The starting design was a 90-residue minibinder that laid two helices across a mostly helical face of the Toprim domain of recombination protein RecR from Lactobacillus helveticus. All structures and binding effects here were computed, not measured.

Target sequence: TTIMVVEQPKDLMAFEEMGEYDGLYHVLHGVLSPMDGIGPEEINIKSLITRLQKNDDVKEVILALNSTPEGESTAMYISKLIKPAEIKVTRLAAGLS

Starting binder: MSRRERRERRELRRFLRELLEELMEDDADYVREVLKEYLKENKNNPKAEEDYREKVLKFYRSFLLIIDPTDDVEEIIEELFEDFFRRIKQ

Predicted complex (target, then binder):
Amino acid sequence: TTIMVVEQPKDLMAFEEMGEYDGLYHVLHGVLSPMDGIGPEEINIKSLITRLQKNDDVKEVILALNSTPEGESTAMYISKLIKPAEIKVTRLAAGLS
Amino acid sequence: MSRRERRERRELRRFLRELLEELMEDDADYVREVLKEYLKENKNNPKAEEDYREKVLKFYRSFLLIIDPTDDVEEIIEELFEDFFRRIKQ
């Protein structure tokens, strides 16, 4: 089972319109920001971790965050949080979208 | 607590410490740049540096608490964060 992590619902809709992905989604509704004090409890990162802990059939997580500095950092943080779970983490190439 | 449980706690603490060190190392240049801008935007606030420090501290604490919601997180933060923040101020 594969979960694609996106920042906003509009990103999910864009991937659905492309029609090349048929797995599940997790929408963060934001990005992490040390400057703004936006941590994992302010956006859906804690719920992502809980979801992965409760569903051992998830074998891959695709990080499809925007190619902004905040998106890149958020992808890195998530990668490190789930590293011990032996889940394959794939970062989509930074896009212009 | 059993011998097995004590070993597991030591391994988890080592993991949390290494995770925090890695996050801080990766973030250092970014945090330094943001601190510089924050102080310029808040030059009339004598507590600006302390306010920013607390934001960064809360950020890292939240990450560790997701993995281990115990008092060990505070001990690790206390051991590593002060030195980190001192380094980014240079």
């Amino acid at each position: 089972t594969t979960i694609m992590v996106v920042e906003q619902p509009k990103d999910l809709m864009a991937f659905e319109e492309m029609g090349e992905y048929d797995g599940l989604y997790h929408v963060l509704h934001g990005v992490l920001s040390p400057m703004d004090g936006i941590g994992p409890e302010e956006i859906n990162i804690k719920s992502l971790i809980t979801r992965l802990q409760k569903n051992d059939d998830v074998k891959e997580v695709i990080l499809a965050l925007n190619s902004t500095p905040e998106g890149e950092s958020t992808a890195m943080y998530i990668s490190k949080l789930i590293k011990p779970a032996e889940i394959k983490v794939t970062r989509l190439a930074a896009g212009l979208s | 607590m059993s011998r097995r449980e004590r070993r597991e706690r030591r391994e988890l603490r080592r993991f949390l410490r290494e995770l925090l060190e890695e996050l801080m190392e990766d973030d250092a240049d970014y945090v330094r740049e943001v601190l510089k801008e924050y102080l310029k935007e808040n030059k009339n606030n004598p507590k600006a540096e302390e306010d920013y420090r607390e934001k960064v501290l809360k950020f890292y604490r939240s990450f560790l608490l997701i993995i281990d919601p115990t008092d060990d997180v505070e001990e690790i933060i206390e051991e590593l964060f002060e030195d980190f923040f001192r380094r980014i101020k240079q």

On binder helix 1, Leu19, Glu22, Leu23 and Asp26 gathered around target Lys80, while Asp27 hydrogen-bonded to target Tyr77. On helix 2, Phe59 covered the target's surface around Leu32 and Pro34, Phe63 lay against its Pro40 and Tyr77, and Ile66 reached its Pro40 and Ile49. Each variant was made from, and compared with, the best design so far, the parent sequence.

With D27Y/K55V in the binder, predicted affinity fell. The mutations removed the carboxylate bonded to target Tyr77 and a lysine that grazed target Pro34 and Met35. Losing that hydrogen bond may have mattered, but the variant could not be placed reliably.

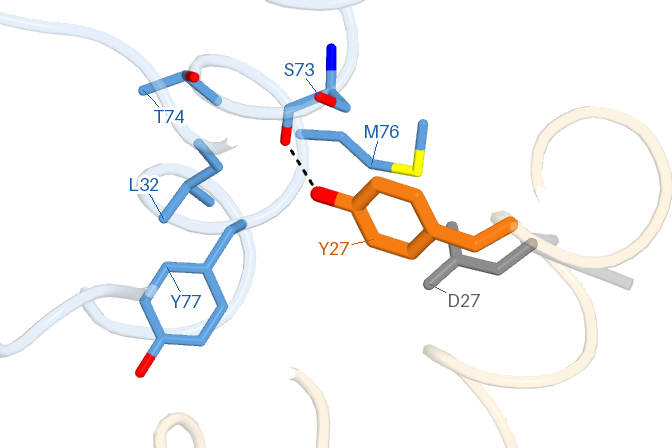
D27Y near target Ser73, Met76 and Tyr77, with the old side chain gray, the new one orange and target residues blue. These views use one predicted model apiece and draw its polar contacts as dashes; the text follows the consensus of the predictions, so the two can differ.

Computed affinity following D26H/Y52F turned out about unchanged, and the parent sequence was kept. Binder Asp26 had formed a salt bridge with target Lys80, and binder Tyr52 had rested on target Met35. The new pose was too uncertain to show what replaced those contacts.

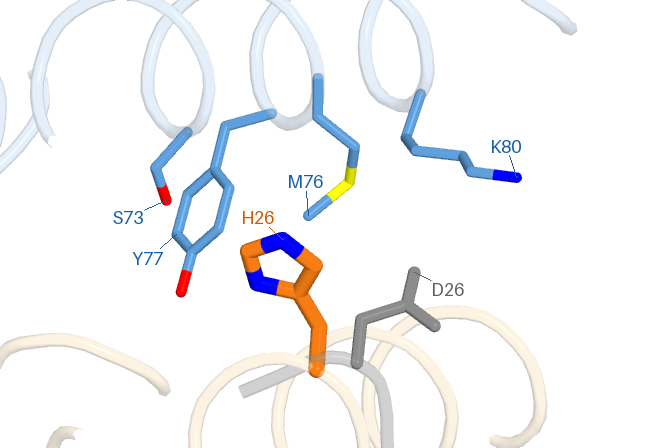
D26H beside target Met76, Tyr77 and Lys80.

L23Q/K55L appeared to impair modelled binding. Binder Leu23 had lain against target Tyr77 and Lys80, where a polar amide would plausibly pack less well. Without a dependable structure, that effect could not be separated from the change at binder position 55.

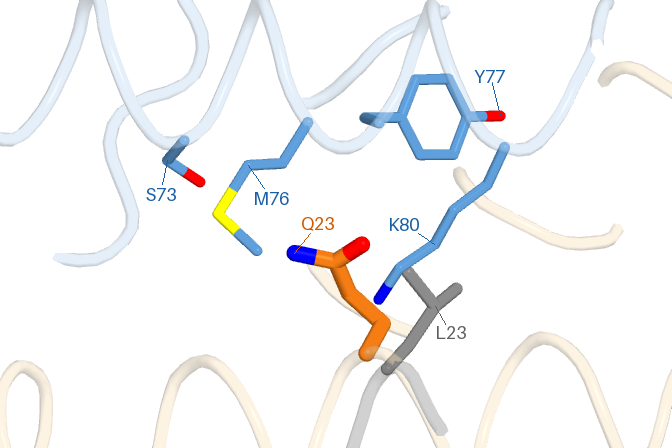
L23Q with target Met76, Tyr77 and Lys80.

For L19R/D26F, predicted affinity was diminished versus the parent sequence. Both original residues had contacted target Lys80. No trustworthy pose emerged, but adding a positive charge near that lysine while removing an acidic partner was probably unfavorable.

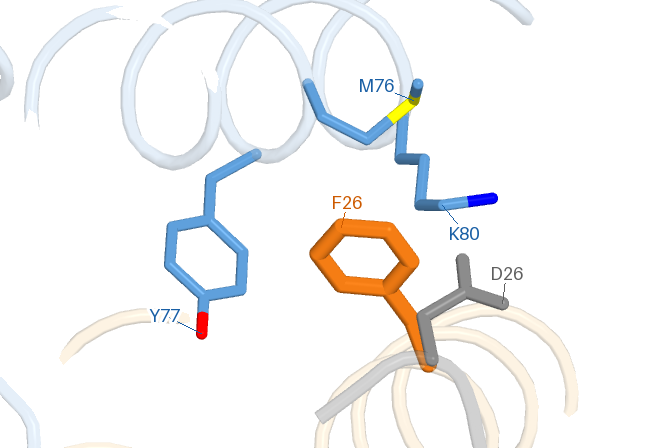
D26F next to target Met76, Tyr77 and Lys80.

When D26Q/I67T went into the binder, expected affinity dropped. The pair removed the same salt-bridging aspartate and put a smaller, polar residue where isoleucine had met target Leu81. Either could have contributed, and the new contacts remained unresolved.

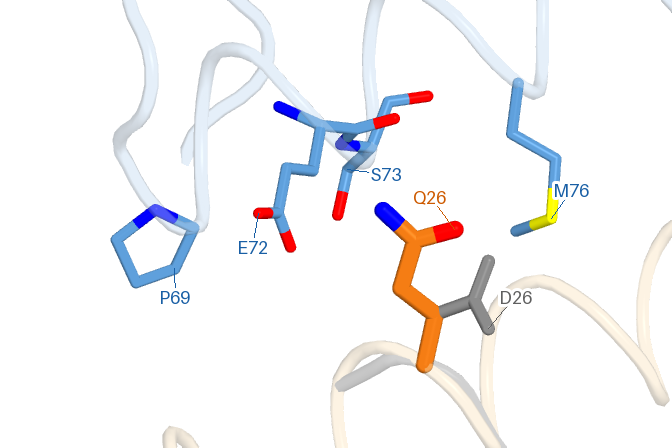
D26Q, with the old binder laid onto the new pose, near target Glu72, Ser73 and Met76.

Predicted affinity following D26H/F63L turned out far higher, and this variant became the parent sequence. Binder His26 gave up the salt bridge and settled against target Glu72, Ser73 and Met76. Binder Leu63 kept the contacts with target Leu32, Pro40 and Tyr77, lost Leu81, and gained a backbone hydrogen bond to Tyr77. Elsewhere, binder Asp27 switched its hydrogen bond to target Ser73, and binder Tyr30 reached target Pro69. The smaller leucine may have let the binder reseat, since D26H had brought no gain alongside Y52F, but neither mutation was tested alone.

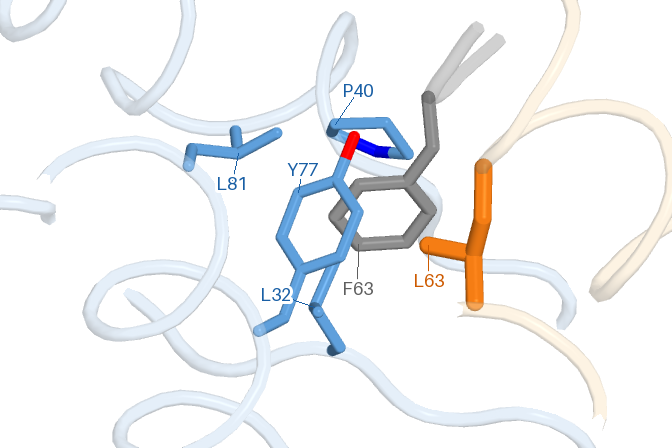
F63L among target Leu32, Pro40, Tyr77 and Leu81.

F15L/L19F appeared to weaken computed binding severely. Binder Leu19 had leaned on target Lys80, which binder Phe15 only brushed. Those modest contacts did not explain so large a loss, and the variant had no reliable placement.

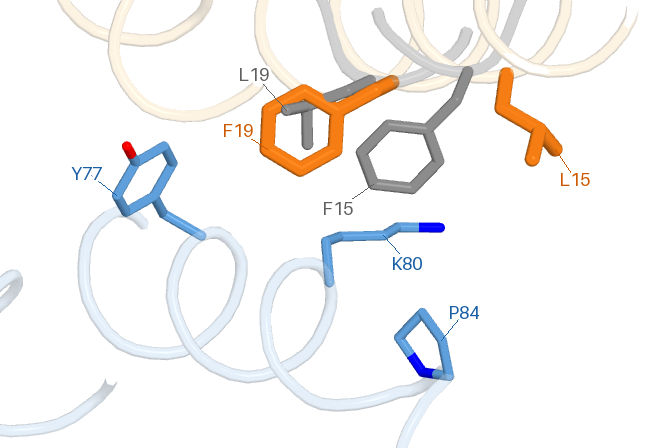
L19F and F15L near target Tyr77, Lys80 and Pro84.

F59I/L63I left predicted affinity far below that of the parent sequence. Binder Phe59 had covered target Leu32, Ser33 and Pro34, with binder Leu63 filling the adjoining space. Isoleucine is also hydrophobic but branches close to the backbone, so shape was a likely problem, though no firm pose confirmed it.

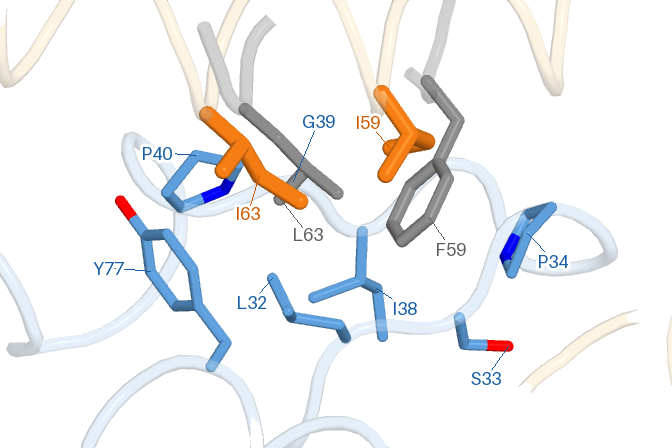
L63I and F59I with target Leu32, Pro34, Pro40 and Tyr77.

With Y52F/I66F in the binder, modelled affinity rose sharply, and both mutations were carried forward. Binder Ile66 had by then contacted only target Pro40, whereas phenylalanine spread across target Pro40, Glu41, Ile45, Lys46 and Tyr77. Binder Phe52 met target Met35, which the tyrosine had no longer held steadily. The larger ring at 66 probably filled unused surface, although the gain belonged to the pair.

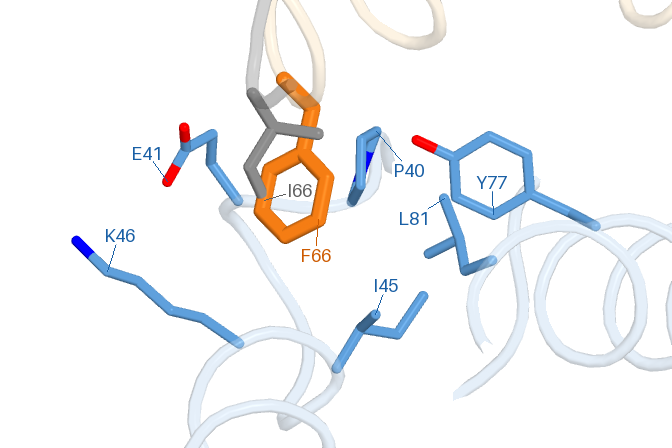
I66F among target Pro40, Glu41, Ile45, Lys46 and Tyr77.

Expected affinity following F15E/H26N came out lower. Binder Asn26 retained target Met76 but lost Glu72 and Ser73, suggesting that an amide covered this helix less well than an imidazole ring. Binder Glu15 found no lasting partner, despite the nearby target Lys80.

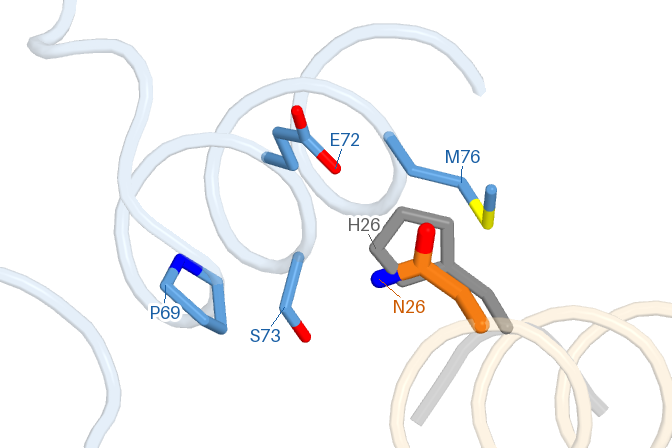
H26N against target Glu72, Ser73 and Met76.

Y38I/F66Q appeared to impair predicted binding greatly. Binder Gln66 kept only target Pro40 from the patch that the ring had covered, and binder Ile38 lost the tyrosine's contact with target Met35. New contacts to that methionine from binder Tyr30 and Lys55 apparently could not replace the lost aromatic packing.

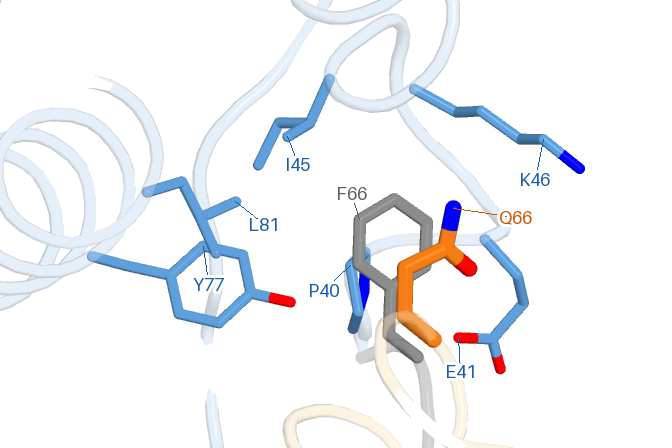
F66Q with target Pro40, Ile45, Lys46 and Tyr77.

For V34K/F66I, computed affinity was reduced relative to the parent sequence. Binder Lys34 still lay on target Met35, as valine had, but binder Ile66 reached only target Pro40 and Lys46. This again suggested a preference for the ring, although a cost from the lysine could not be excluded.

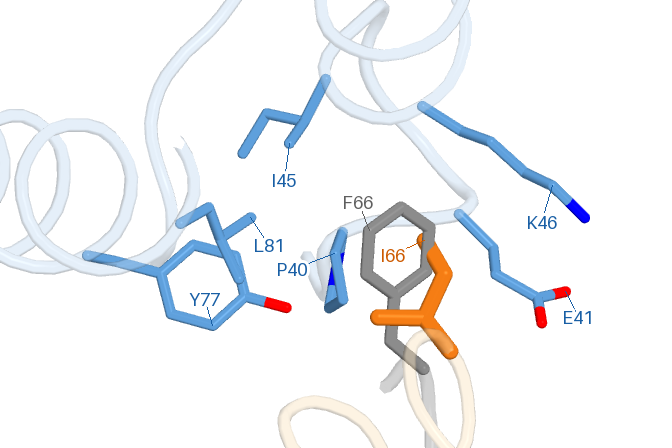
F66I beside target Pro40, Ile45, Lys46 and Tyr77.

When F59W/I67V was introduced, predicted affinity fell steeply. Binder Trp59 kept the phenylalanine's contacts, added target Gly37 and hydrogen-bonded to the backbone of target Ile38. However, binder Phe66 came away from target Pro40, Glu41 and Ile45, and the shorter binder Val67 lost target Leu81. The bulky indole may have gained its local contacts at the expense of packing farther along helix 2.

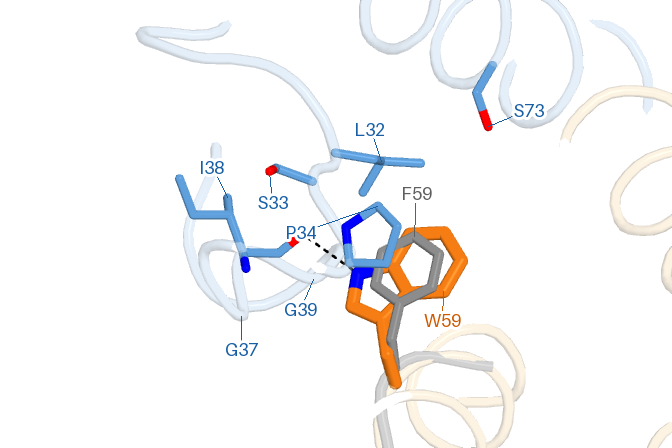
F59W near target Leu32, Pro34, Gly37 and Ile38.

D27P/Y30L appeared to damage modelled binding badly. The hydrogen bonds from binder Asp27 to target Ser73 and from binder Tyr30 to target Glu70 both disappeared, although the leucine still touched target Pro69. Binder His26 also lost target Ser73. Proline may additionally have distorted helix 1.

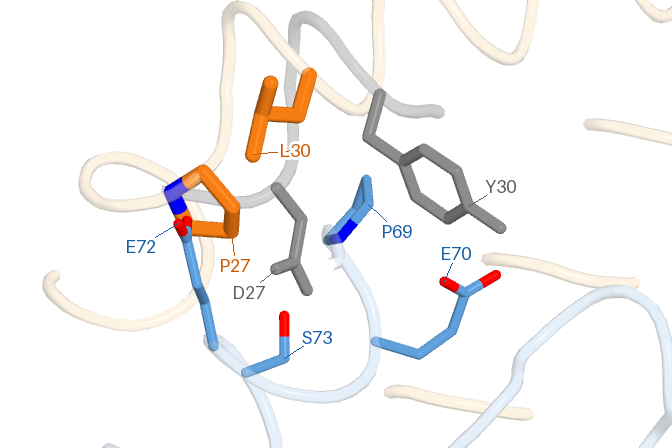
Y30L and D27P facing target Pro69, Glu70, Glu72 and Ser73.

L19F/F52I left expected affinity below that of the parent sequence. Binder Phe19 added target Leu81 to the leucine's contacts with target Tyr77 and Lys80, while binder Ile52 let go of target Met35. The lost methionine contact may have outweighed the addition, or the ring at 19 may itself have fitted poorly.

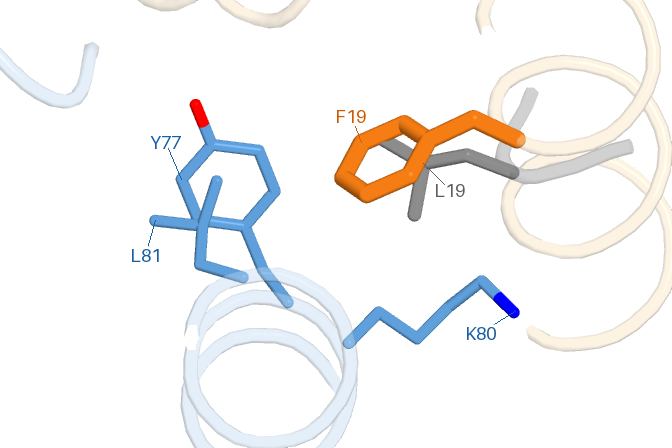
L19F against target Tyr77, Lys80 and Leu81.

With V31L/V34Q, predicted affinity improved over the parent sequence, and both mutations were kept. Binder Leu31 just reached target Pro34, where valine had made no stable contact, and binder Gln34 stayed on target Met35. Farther away, binder Ile67 gained target Tyr77. The longer side chains may have adjusted the seating, but these small changes did not clearly explain the gain.

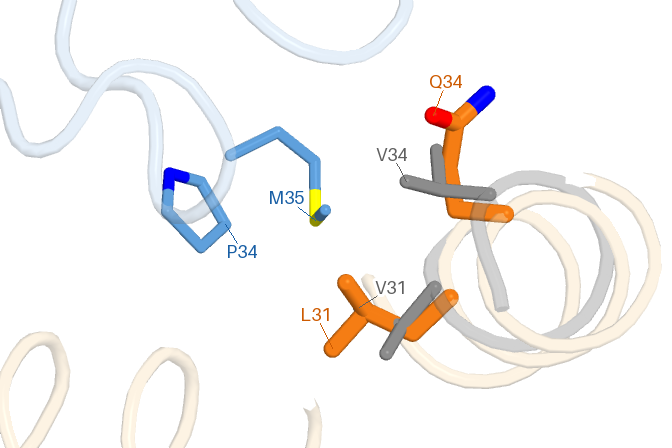
V34Q and V31L beside target Pro34 and Met35.

The best design overall carried D26H/V31L/V34Q/Y52F/F63L/I66F. It had a confidently modelled interface and was predicted to bind far better than the start.

Final binder: MSRRERRERRELRRFLRELLEELMEHDADYLREQLKEYLKENKNNPKAEEDFREKVLKFYRSLLLFIDPTDDVEEIIEELFEDFFRRIKQ

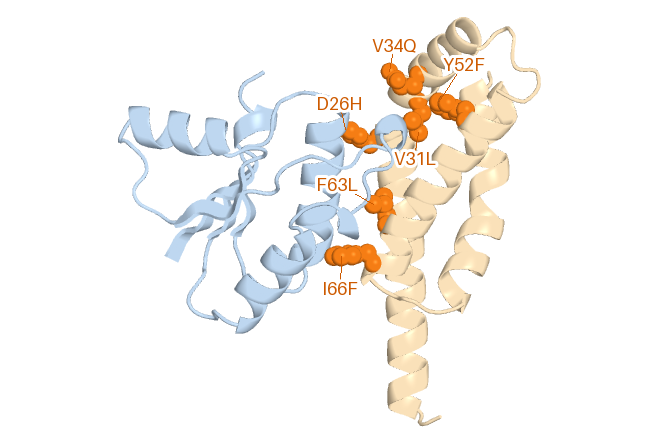
The final complex, with the target pale blue, the binder pale orange and side chains that differ from the start as orange spheres.

Against this target, the predictions favored closely fitted hydrophobic residues on binder helix 2: phenylalanine at 59 over target Leu32 to Pro34, leucine at 63 and phenylalanine at 66 against target Pro40 and Tyr77, and isoleucine at 67 by target Leu81. On helix 1 they favored leucines at 19 and 23 near target Tyr77, followed by the more polar His26, Asp27 and Tyr30, which supplied packing and hydrogen bonds along target Pro69 to Met76. Around target Pro34 and Met35, the preferred binder combination was Leu31, Gln34 and Phe52.

Because mutations came in pairs, each positional preference remained an inference. The predictions argued against isoleucines at binder positions 59 and 63, smaller residues at 66 and 67, polar replacements for the helix 1 leucines, and proline at 27. They also discouraged bulk for its own sake, since variants with binder Trp59 or Phe19 were expected to bind more weakly even where the larger ring touched more of the target.